# Fitting a nanobody to a helical face of a copper-binding protein

A helical surface that mixes charged and nonpolar side chains poses a problem of fit: a binder has to cover the nonpolar parts without stranding a charge or crowding the helices. The target here was a bacterial four-helix bundle copper-binding protein, whose site set Ile91, Ile92 and Leu129 among Glu88, Asp99, Asp119, Glu130, Arg23 and Arg102. Nothing was tested in the laboratory, so all structures and effects on binding are computed predictions.

Target sequence: MDHLQEMLRNQPHQPSAMAAIQRCIEACNDCAQACTSCADACLSEKDPGKLIYCIRLDLDCADLCAATGRIISRLTKPNRALTEGVLEACIIACGACADECREHAEMHAHCRICAEACDACAAACQSLLEAMQ

Starting nanobody: QVQLVESGGGLVRPGGSLRLSCAASGSISSFLSMGWYRQAPGKQRELVARILRGGATEYADSVKGRFTISRDNAKNAVYLQMNSLKPEDTAVYYCNAWEYSEGLSKYWGQGTQVTVSS

Here is the predicted structure of the unmutated complex.
């Protein structure tokens, strides 16, 4: 059972972009988890030395997505400039992580899965930025 | 700096079809997304369709089942196949792309007119 949807439906303040907000929170949470798991899976591989940059970008992306999901969950008195800046930073982190994970995706399924989650998160952040216009 | 040039717009009767093309001046293989937006007179610009680098697509509800976005990395082009056109599809259609390589870059074409009328 996903409590996010119930929580957002019952917020006292309902912004016009709520659907985009919900999708972006979901994608951020999913991507943060996927990147966390991918980094750990990379450490468990036979030759993790070839995956060091992938691990580094997974960690950065996981942190950015986690922070972004928390910030956009807060509907009171939003700081527009802060929200836009964090969404743009999250897009950049997701893009870089997805590019690196794609280099290893044929060899490692966890890298392919992570790249897909990063692409989806970047798109959700892009959609939310557009809805805020 | 990448330039996007749209083509394929025109006048068509309801129920008809058009295929829009967006040609990029450079490689599109590294773009995060490419897509089509439209703006009707007196209305705000809206997303029509988007294709992500990994191949996933997104569509506005109003065009699902009628429009198809595709990309051809070898030709540095994105296409919008528009079937079963309706008068409410009348708008200027803009190509858009997002890239992250040195900061987040957003590119827009100049637009191509689509008019659906009896």
């Amino acid at each position: 059972m996903d409590h996010l949807q119930e929580m957002l439906r019952n917020q006292p303040h309902q912004p016009s972009a709520m659907a985009a907000i919900q999708r972006c929170i979901e994608a951020c949470n999913d991507c943060a988890q996927a990147c966390t798991s991918c980094a750990d899976a990379c450490l468990s591989e036979k030759d993790p030395g070839k995956l060091i940059y992938c691990i580094r970008l997974d960690l950065d992306c996981a942190d950015l997505c986690a922070a972004t999901g928390r910030i956009i969950s807060r509907l009171t008195k939003p700081n527009r400039a802060l929200t836009e800046g964090v969404l743009e930073a999250c897009i950049i982190a997701c893009g870089a992580c997805a590019d690196e994970c794609r280099e290893h995706a044929e060899m490692h399924a966890h890298c392919r899965i992570c790249a897909e989650a990063c692409d989806a998160c970047a798109a959700a952040c892009q959609s939310l930025l557009e809805a805020m216009q | 700096q990448v330039q996007l040039v749209e083509s394929g717009g025109g006048l068509v009767r309801p129920g008809g079809s058009l295929r829009l093309s967006c040609a990029a001046s450079g490689s599109i293989s590294s773009f995060l997304s490419m897509g089509w937006y439209r703006q009707a007179p007196g209305k705000q610009r809206e997303l029509v369709a988007r294709i992500l680098r990994g191949g996933a697509t997104e569509y506005a509800d109003s065009v699902k089942g009628r429009f198809t976005i595709s990309r051809d990395n070898a030709k540095n082009a994105v296409y919008l196949q528009m079937n079963s056109l309706k008068p409410e599809d009348t708008a200027v259609y803009y190509c858009n792309a997002w890239e992250y390589s040195e900061g987040l870059s957003k590119y827009w074409g100049q637009g191509t007119q689509v008019t659906v009328s009896s």

Residues are numbered sequentially along each chain, rather than by an antibody scheme. Every substitution was in the nanobody, and each variant was built on the current lead and compared with it.

## CDR3 and CDR2 along the helices

The first variant combined Trp98Tyr and Lys106Glu in CDR3. Trp98 had rested against target Ile91, Gln126, Leu129 and Glu130, while Lys106 formed a salt bridge with target Glu88. It scored far below the starting design, with no reliable placement on the target. The smaller ring, an acid facing an acidic surface, or both may have been responsible.

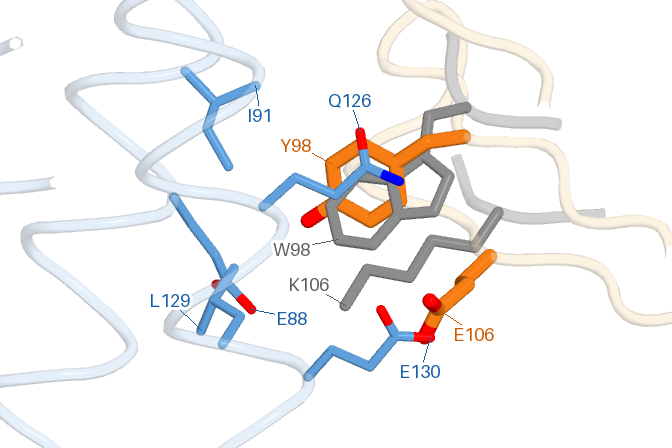
Trp98Tyr and Lys106Glu near target Glu88, Ile91, Leu129 and Glu130, with old side chains gray, new ones orange and target residues blue. The close-ups each come from a single predicted structure, whose polar contacts are dashed; only those that persist from model to model count as bonds in the text.

Arg53Lys altered a CDR2 residue that paired with target Asp99 but lay near the like charge of target Arg102. This came out far ahead in the prediction and became the current lead. Lys53 kept the salt bridge and packed against both residues, and the backbone of nanobody Gly54 gained a hydrogen bond to target Asp119. Since the charge was unchanged, the slimmer side chain probably let the loop settle better.

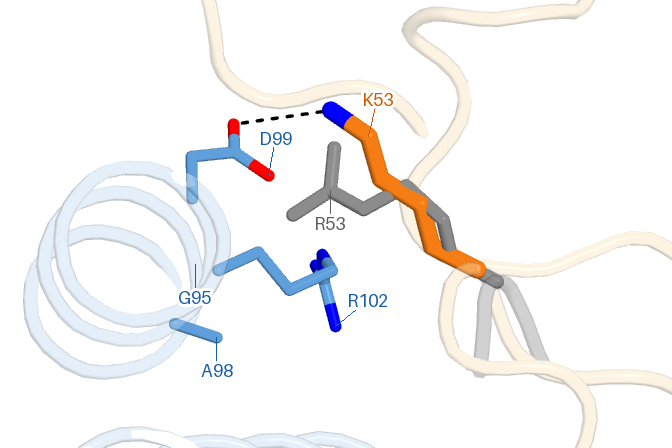
Arg53Lys beside target Asp99 and Arg102.

Leu32Ile in CDR1 came with Tyr100Val in CDR3. Leu32 had only grazed the target, whereas Tyr100 covered target Ile92, Gly95, Ala96 and Asp99, hydrogen bonding to the last. The pair scored above the current lead and replaced it. Ile32 stayed peripheral and Val100 packed only on Ile92, while nanobody Arg50 and Lys106 engaged target Gln126 and Glu88, respectively. Removing the ring may have eased the fit, though either substitution could have contributed.

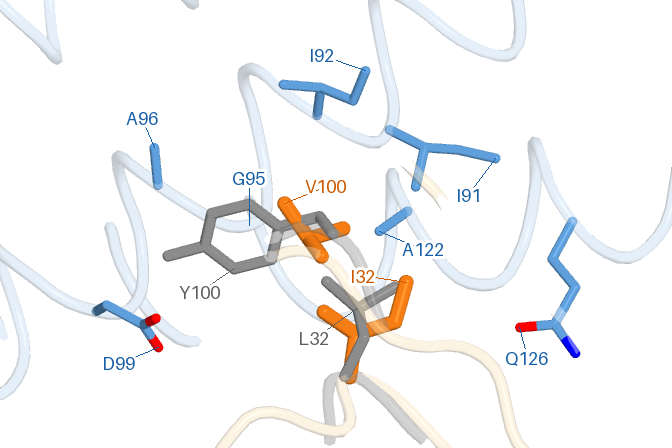
Leu32Ile and Tyr100Val with target Ile91, Ile92, Gly95 and Asp99.

## The surface around target Arg23, Gln126 and Glu130

Glu58Asp shortened a CDR2 side chain that bridged to target Arg23, and Asn96Asp added a charge where CDR3 brushed target Gln126 and Glu130. In the prediction, the variant fell far behind. Neither aspartate held a steady contact, and nanobody Tyr37 and Arg50 lost their bonds to Glu130. Asp58 may have been too short, and Asp96 may have repelled Glu130.

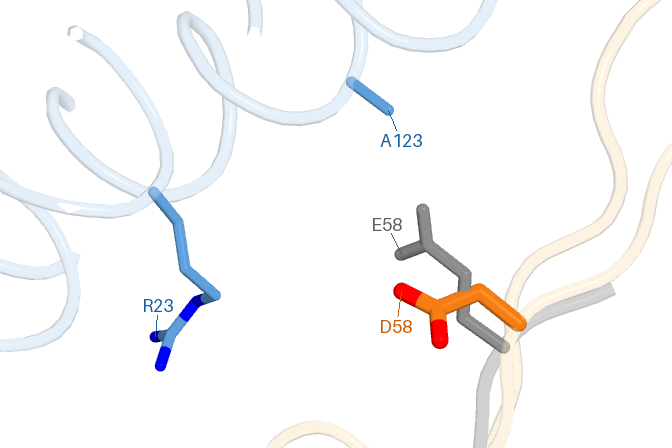
Glu58Asp near target Arg23 and Ala123.

Next came Ser33Glu and Leu52Glu. In CDR1, Ser33 had hydrogen bonded to target Gln126; in CDR2, Leu52 lay against target Asp119 and Ala123. The result scored far below the current lead, and its binding mode was uncertain. Burying carboxylates is costly, plausibly more so next to Asp119.

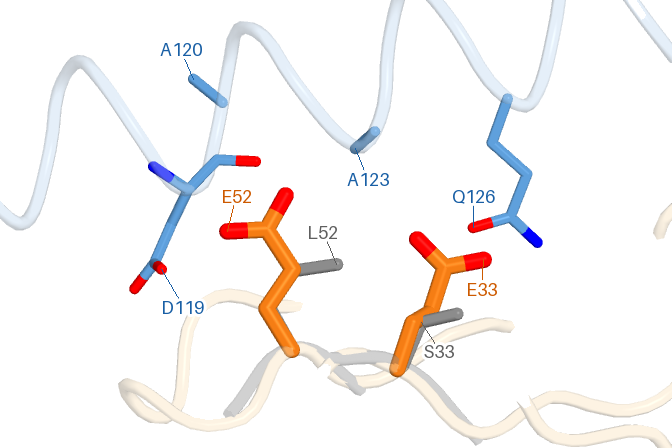
Ser33Glu and Leu52Glu overlaid on the lead's pose, near target Asp119, Ala123 and Gln126.

Glu58Lys reversed the charge facing target Arg23, while Trp98Leu removed the ring lying on target Leu129 and its neighbors. Together they came out far behind in the prediction, without a dependable pose. Repulsion and lost packing were both possible causes.

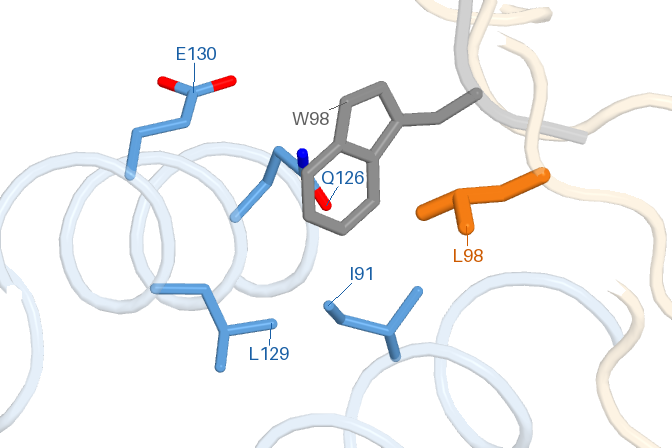
Trp98Leu with target Ile91, Gln126, Leu129 and Glu130.

## The loops facing target Asp119, Asp99 and Ile92

Gly54Tyr put a ring on the CDR2 residue whose backbone bonded to target Asp119. It scored far below the current lead and could not be placed with confidence. The loop may have needed glycine's small size or its freedom to adopt unusual backbone angles.

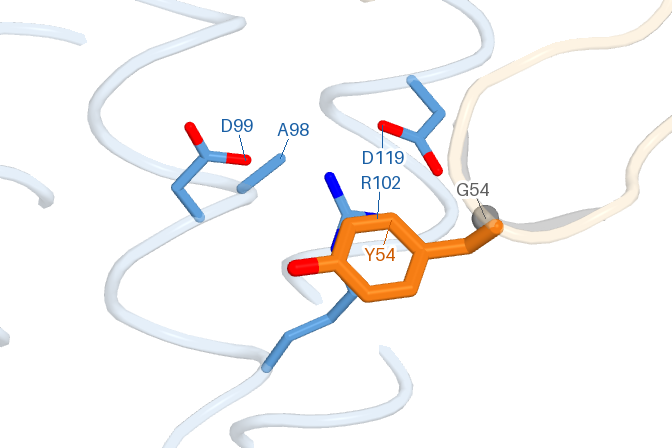
Gly54Tyr overlaid on the lead's pose, near target Arg102 and Asp119.

Lys53Arg reverted the lysine that paired with target Asp99 and leaned on target Arg102. The prediction put it behind the current lead. Arginine retained the salt bridge but lost the packing on Arg102, again suggesting that shape mattered as well as charge.

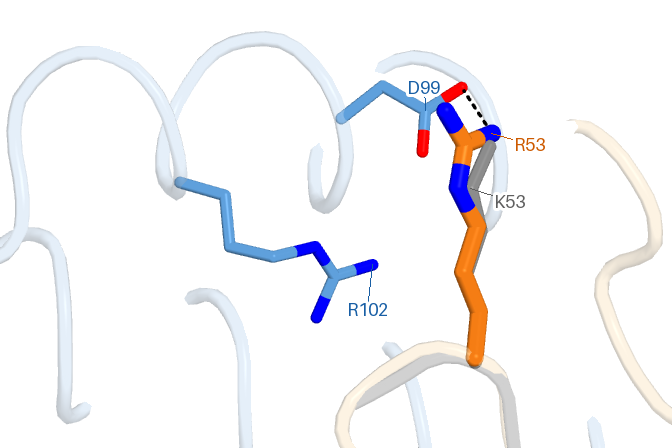
Lys53Arg beside target Asp99 and Arg102.

Gly54Ile, at the backbone contact with target Asp119, was paired with Leu104Phe in CDR3, where leucine nestled against target Glu88, Ile91 and Ile92. This variant scored far below the current lead, and no trustworthy complex emerged. Crowding at position 54 could have sufficed, so the effect of Phe104 remained unknown.

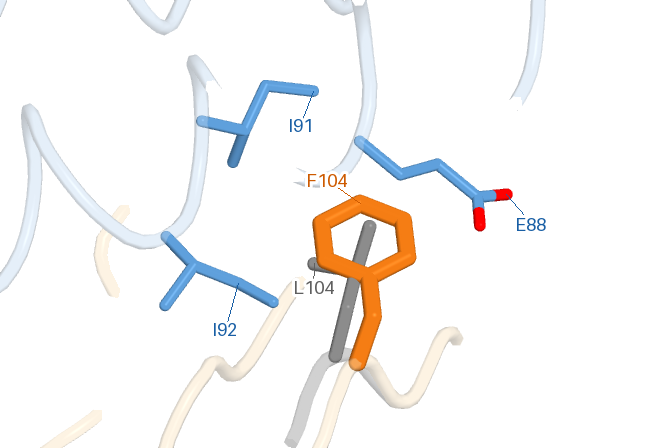
Leu104Phe overlaid on the lead's pose, with target Glu88, Ile91 and Ile92.

Lys53Arg and Val100Tyr restored the starting residues at the contacts with target Asp99 and Arg102 and with target Ile92, respectively. They came out far behind in the prediction. Yet Tyr100 touched more of the helix than valine had, hydrogen bonding to target Asp99 and the backbone of target Gly95. Because Lys53Arg alone had cost less, tyrosine probably added to the loss, although its contacts did not show why.

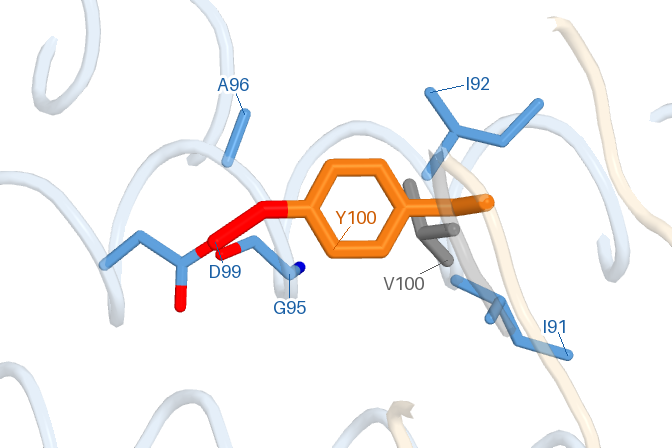
Val100Tyr with target Ile92, Gly95, Ala96 and Asp99.

Leu52Lys and Gly54Asp introduced charges where leucine covered target Asp119 and Ala123 and the glycine backbone bonded to Asp119. The variant scored far below the current lead, with no convincing pose. Lysine might have been awkward to bury, and Asp54 might have crowded or repelled Asp119.

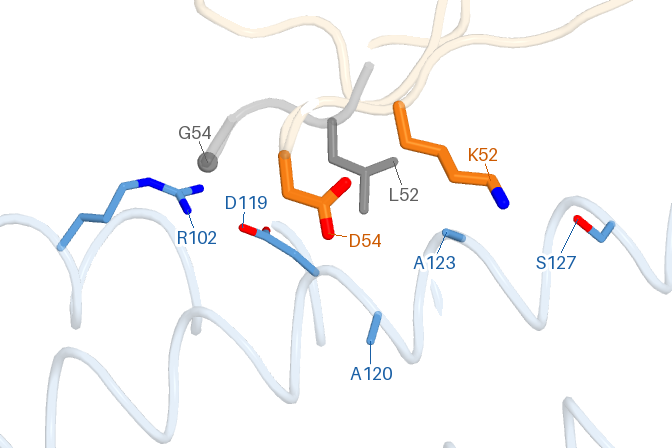
Leu52Lys and Gly54Asp near target Arg102, Asp119 and Ala123.

Leu52Gln and Gly54Val changed the same contacts with uncharged side chains. These also finished far behind in the prediction and left the placement unresolved. Added charge was therefore unlikely to be the only difficulty in this loop.

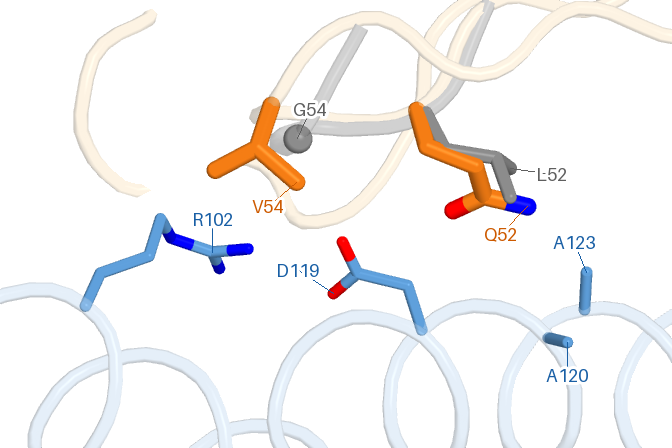
Leu52Gln and Gly54Val overlaid on the lead's pose, near target Asp119 and Ala123.

## CDR2 and its neighbors around target Ala123 and Gln126

Ile32Leu reverted a marginal CDR1 contact, and Arg50Lys changed a CDR2 residue that packed on target Gln126, bonded to target Ser127 and Glu130, and sat near the like charge of target Arg23. The combination scored above the current lead and was carried forward. Leu32 remained marginal, while Lys50 hydrogen bonded to Gln126 and was no longer close to Arg23. Nanobody Lys106 switched its salt bridge from target Glu88 to Glu130, against which framework Trp108 now packed, though framework Tyr37 lost its hydrogen bond there. Reduced repulsion and this rearrangement may explain the gain, but neither substitution was tested alone.

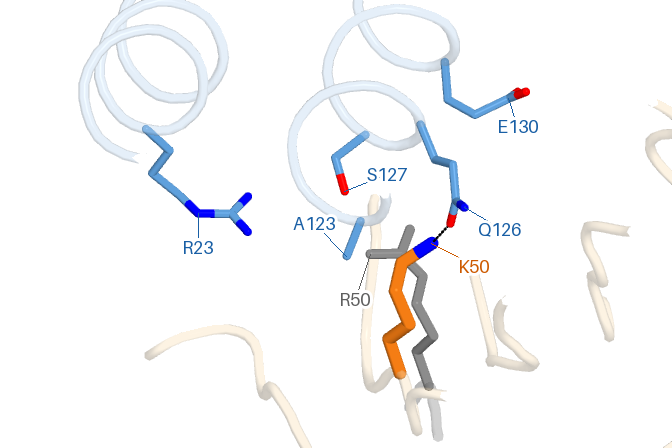
Arg50Lys with target Arg23, Gln126, Ser127 and Glu130.

Leu52Phe enlarged the side chain resting on target Asp119 and Ala123. It came out far behind in the prediction. The ring lay on Ala123 and Gln126 instead, and nanobody Lys50, Gly54 and Glu58 lost their bonds to target Gln126, Asp119 and Arg23, respectively. New hydrogen bonds from nanobody Tyr37 and Glu58 evidently did not compensate for what looked like a displaced loop.

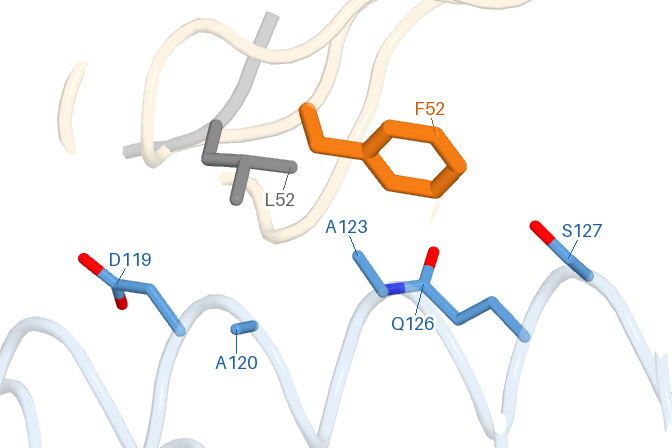
Leu52Phe with target Asp119, Ala123 and Gln126.

Lys50His and Lys53Tyr replaced the lysines bonded to target Gln126 and Asp99, respectively. The pair scored far below the current lead and gave no credible complex. Rings probably could not reproduce the reach and charge of lysine at one or both sites.

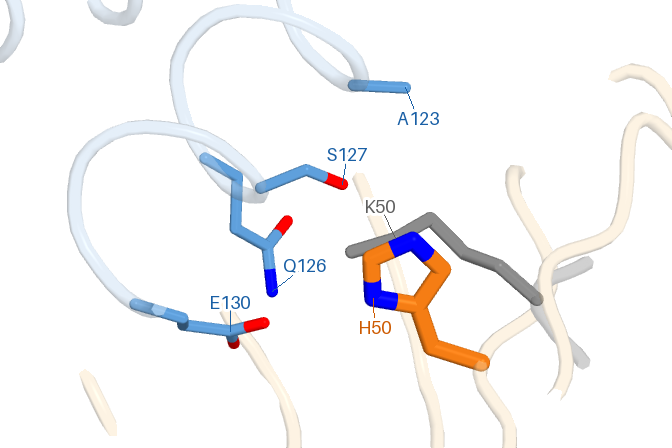
Lys50His near target Gln126, Ser127 and Glu130.

Leu52Met changed the residue covering target Asp119 and Ala123, and Glu58Ile removed the partner of target Arg23. This variant came out behind in the prediction. Methionine kept leucine's contacts, but Ile58 merely brushed Ala123. Nanobody Lys53 also stopped packing on target Arg102 and Gly54 lost its backbone bond, so a loosened loop may have compounded the missing salt bridge.

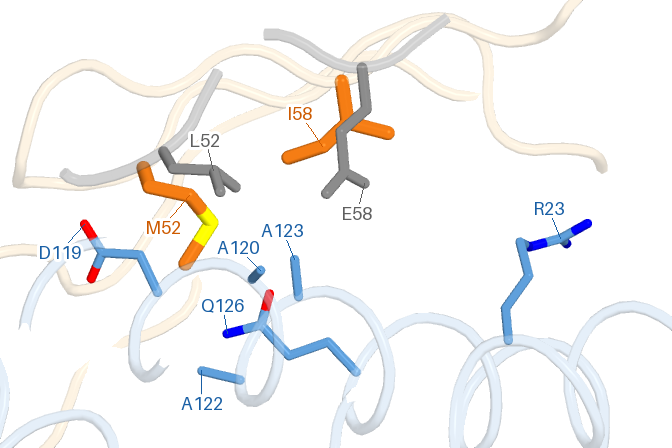
Leu52Met and Glu58Ile with target Arg23, Asp119 and Ala123.

Lys50Gln and Gly54His altered the residues hydrogen bonded to target Gln126 and Asp119, respectively. They scored far below the current lead, with the pose left in doubt. The result fitted a need for glycine at 54, though losing the charge at 50 could also have mattered.

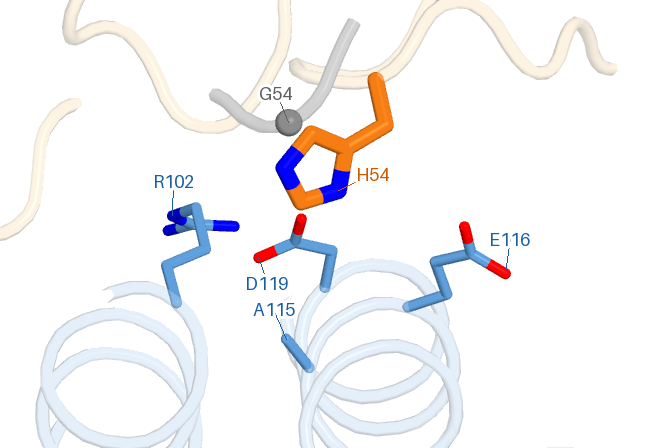
Gly54His near target Arg102, Glu116 and Asp119.

Leu32Ile, at a light contact with target Ile91, Gly95 and Gln126, accompanied Gly54Asn, at the backbone bond to target Asp119. The prediction placed this variant far behind. Ile32 packed on Gln126, and Asn54 packed on Asp119 without the backbone bond. Nanobody Lys50 shifted from Gln126 to target Ser127, and Glu58 lost target Arg23. Since earlier leads had carried Ile32, asparagine was the likelier cause.

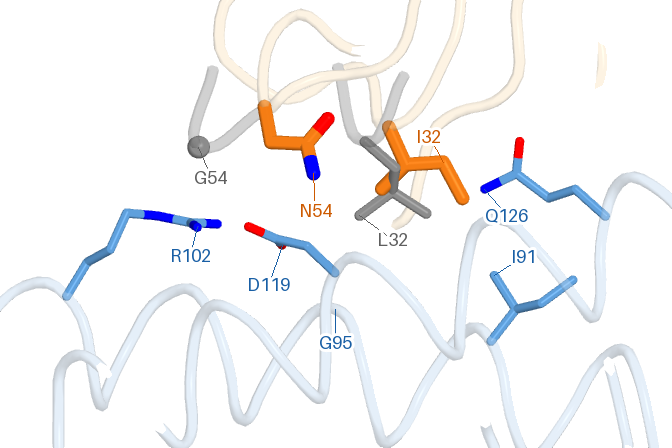
Leu32Ile and Gly54Asn with target Ile91, Asp119 and Gln126.

## The whole interface

The best design carried Arg50Lys, Arg53Lys and Tyr100Val, with position 32 back to leucine. It scored far above the starting nanobody, and its interface was predicted with confidence.

Final nanobody: QVQLVESGGGLVRPGGSLRLSCAASGSISSFLSMGWYRQAPGKQRELVAKILKGGATEYADSVKGRFTISRDNAKNAVYLQMNSLKPEDTAVYYCNAWEVSEGLSKYWGQGTQVTVSS

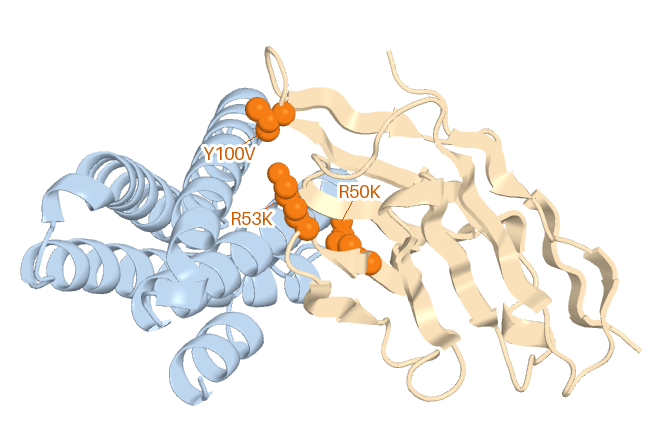
The final complex, with the target pale blue, the nanobody pale orange and side chains that differ from the start as orange spheres.

Against this target, the predictions favored a closely fitted CDR2: lysine at 53 for target Asp99, leucine at 52 over target Ala123, and glycine at 54 with its backbone bonded to target Asp119. The best design also used Lys50 and Ser33 to bond to target Gln126, and the long acidic Glu58 to reach target Arg23. In CDR3, compact nonpolar Val100 and Leu104 covered target Ile92, the broad ring of Trp98 lay on target Leu129, and Lys106 paired with target Glu130, which framework Tyr37 and Trp108 also packed against. Support for many of these choices came only from paired substitutions.

The clearest things to avoid, according to the predictions, were a side chain at 54, phenylalanine at 52 and arginine at 53. Tyrosine at 100 and new acids facing the target's carboxylates also appeared unfavorable. Side chains that left neighboring bonds intact tended to fare better than larger ones that added contacts of their own.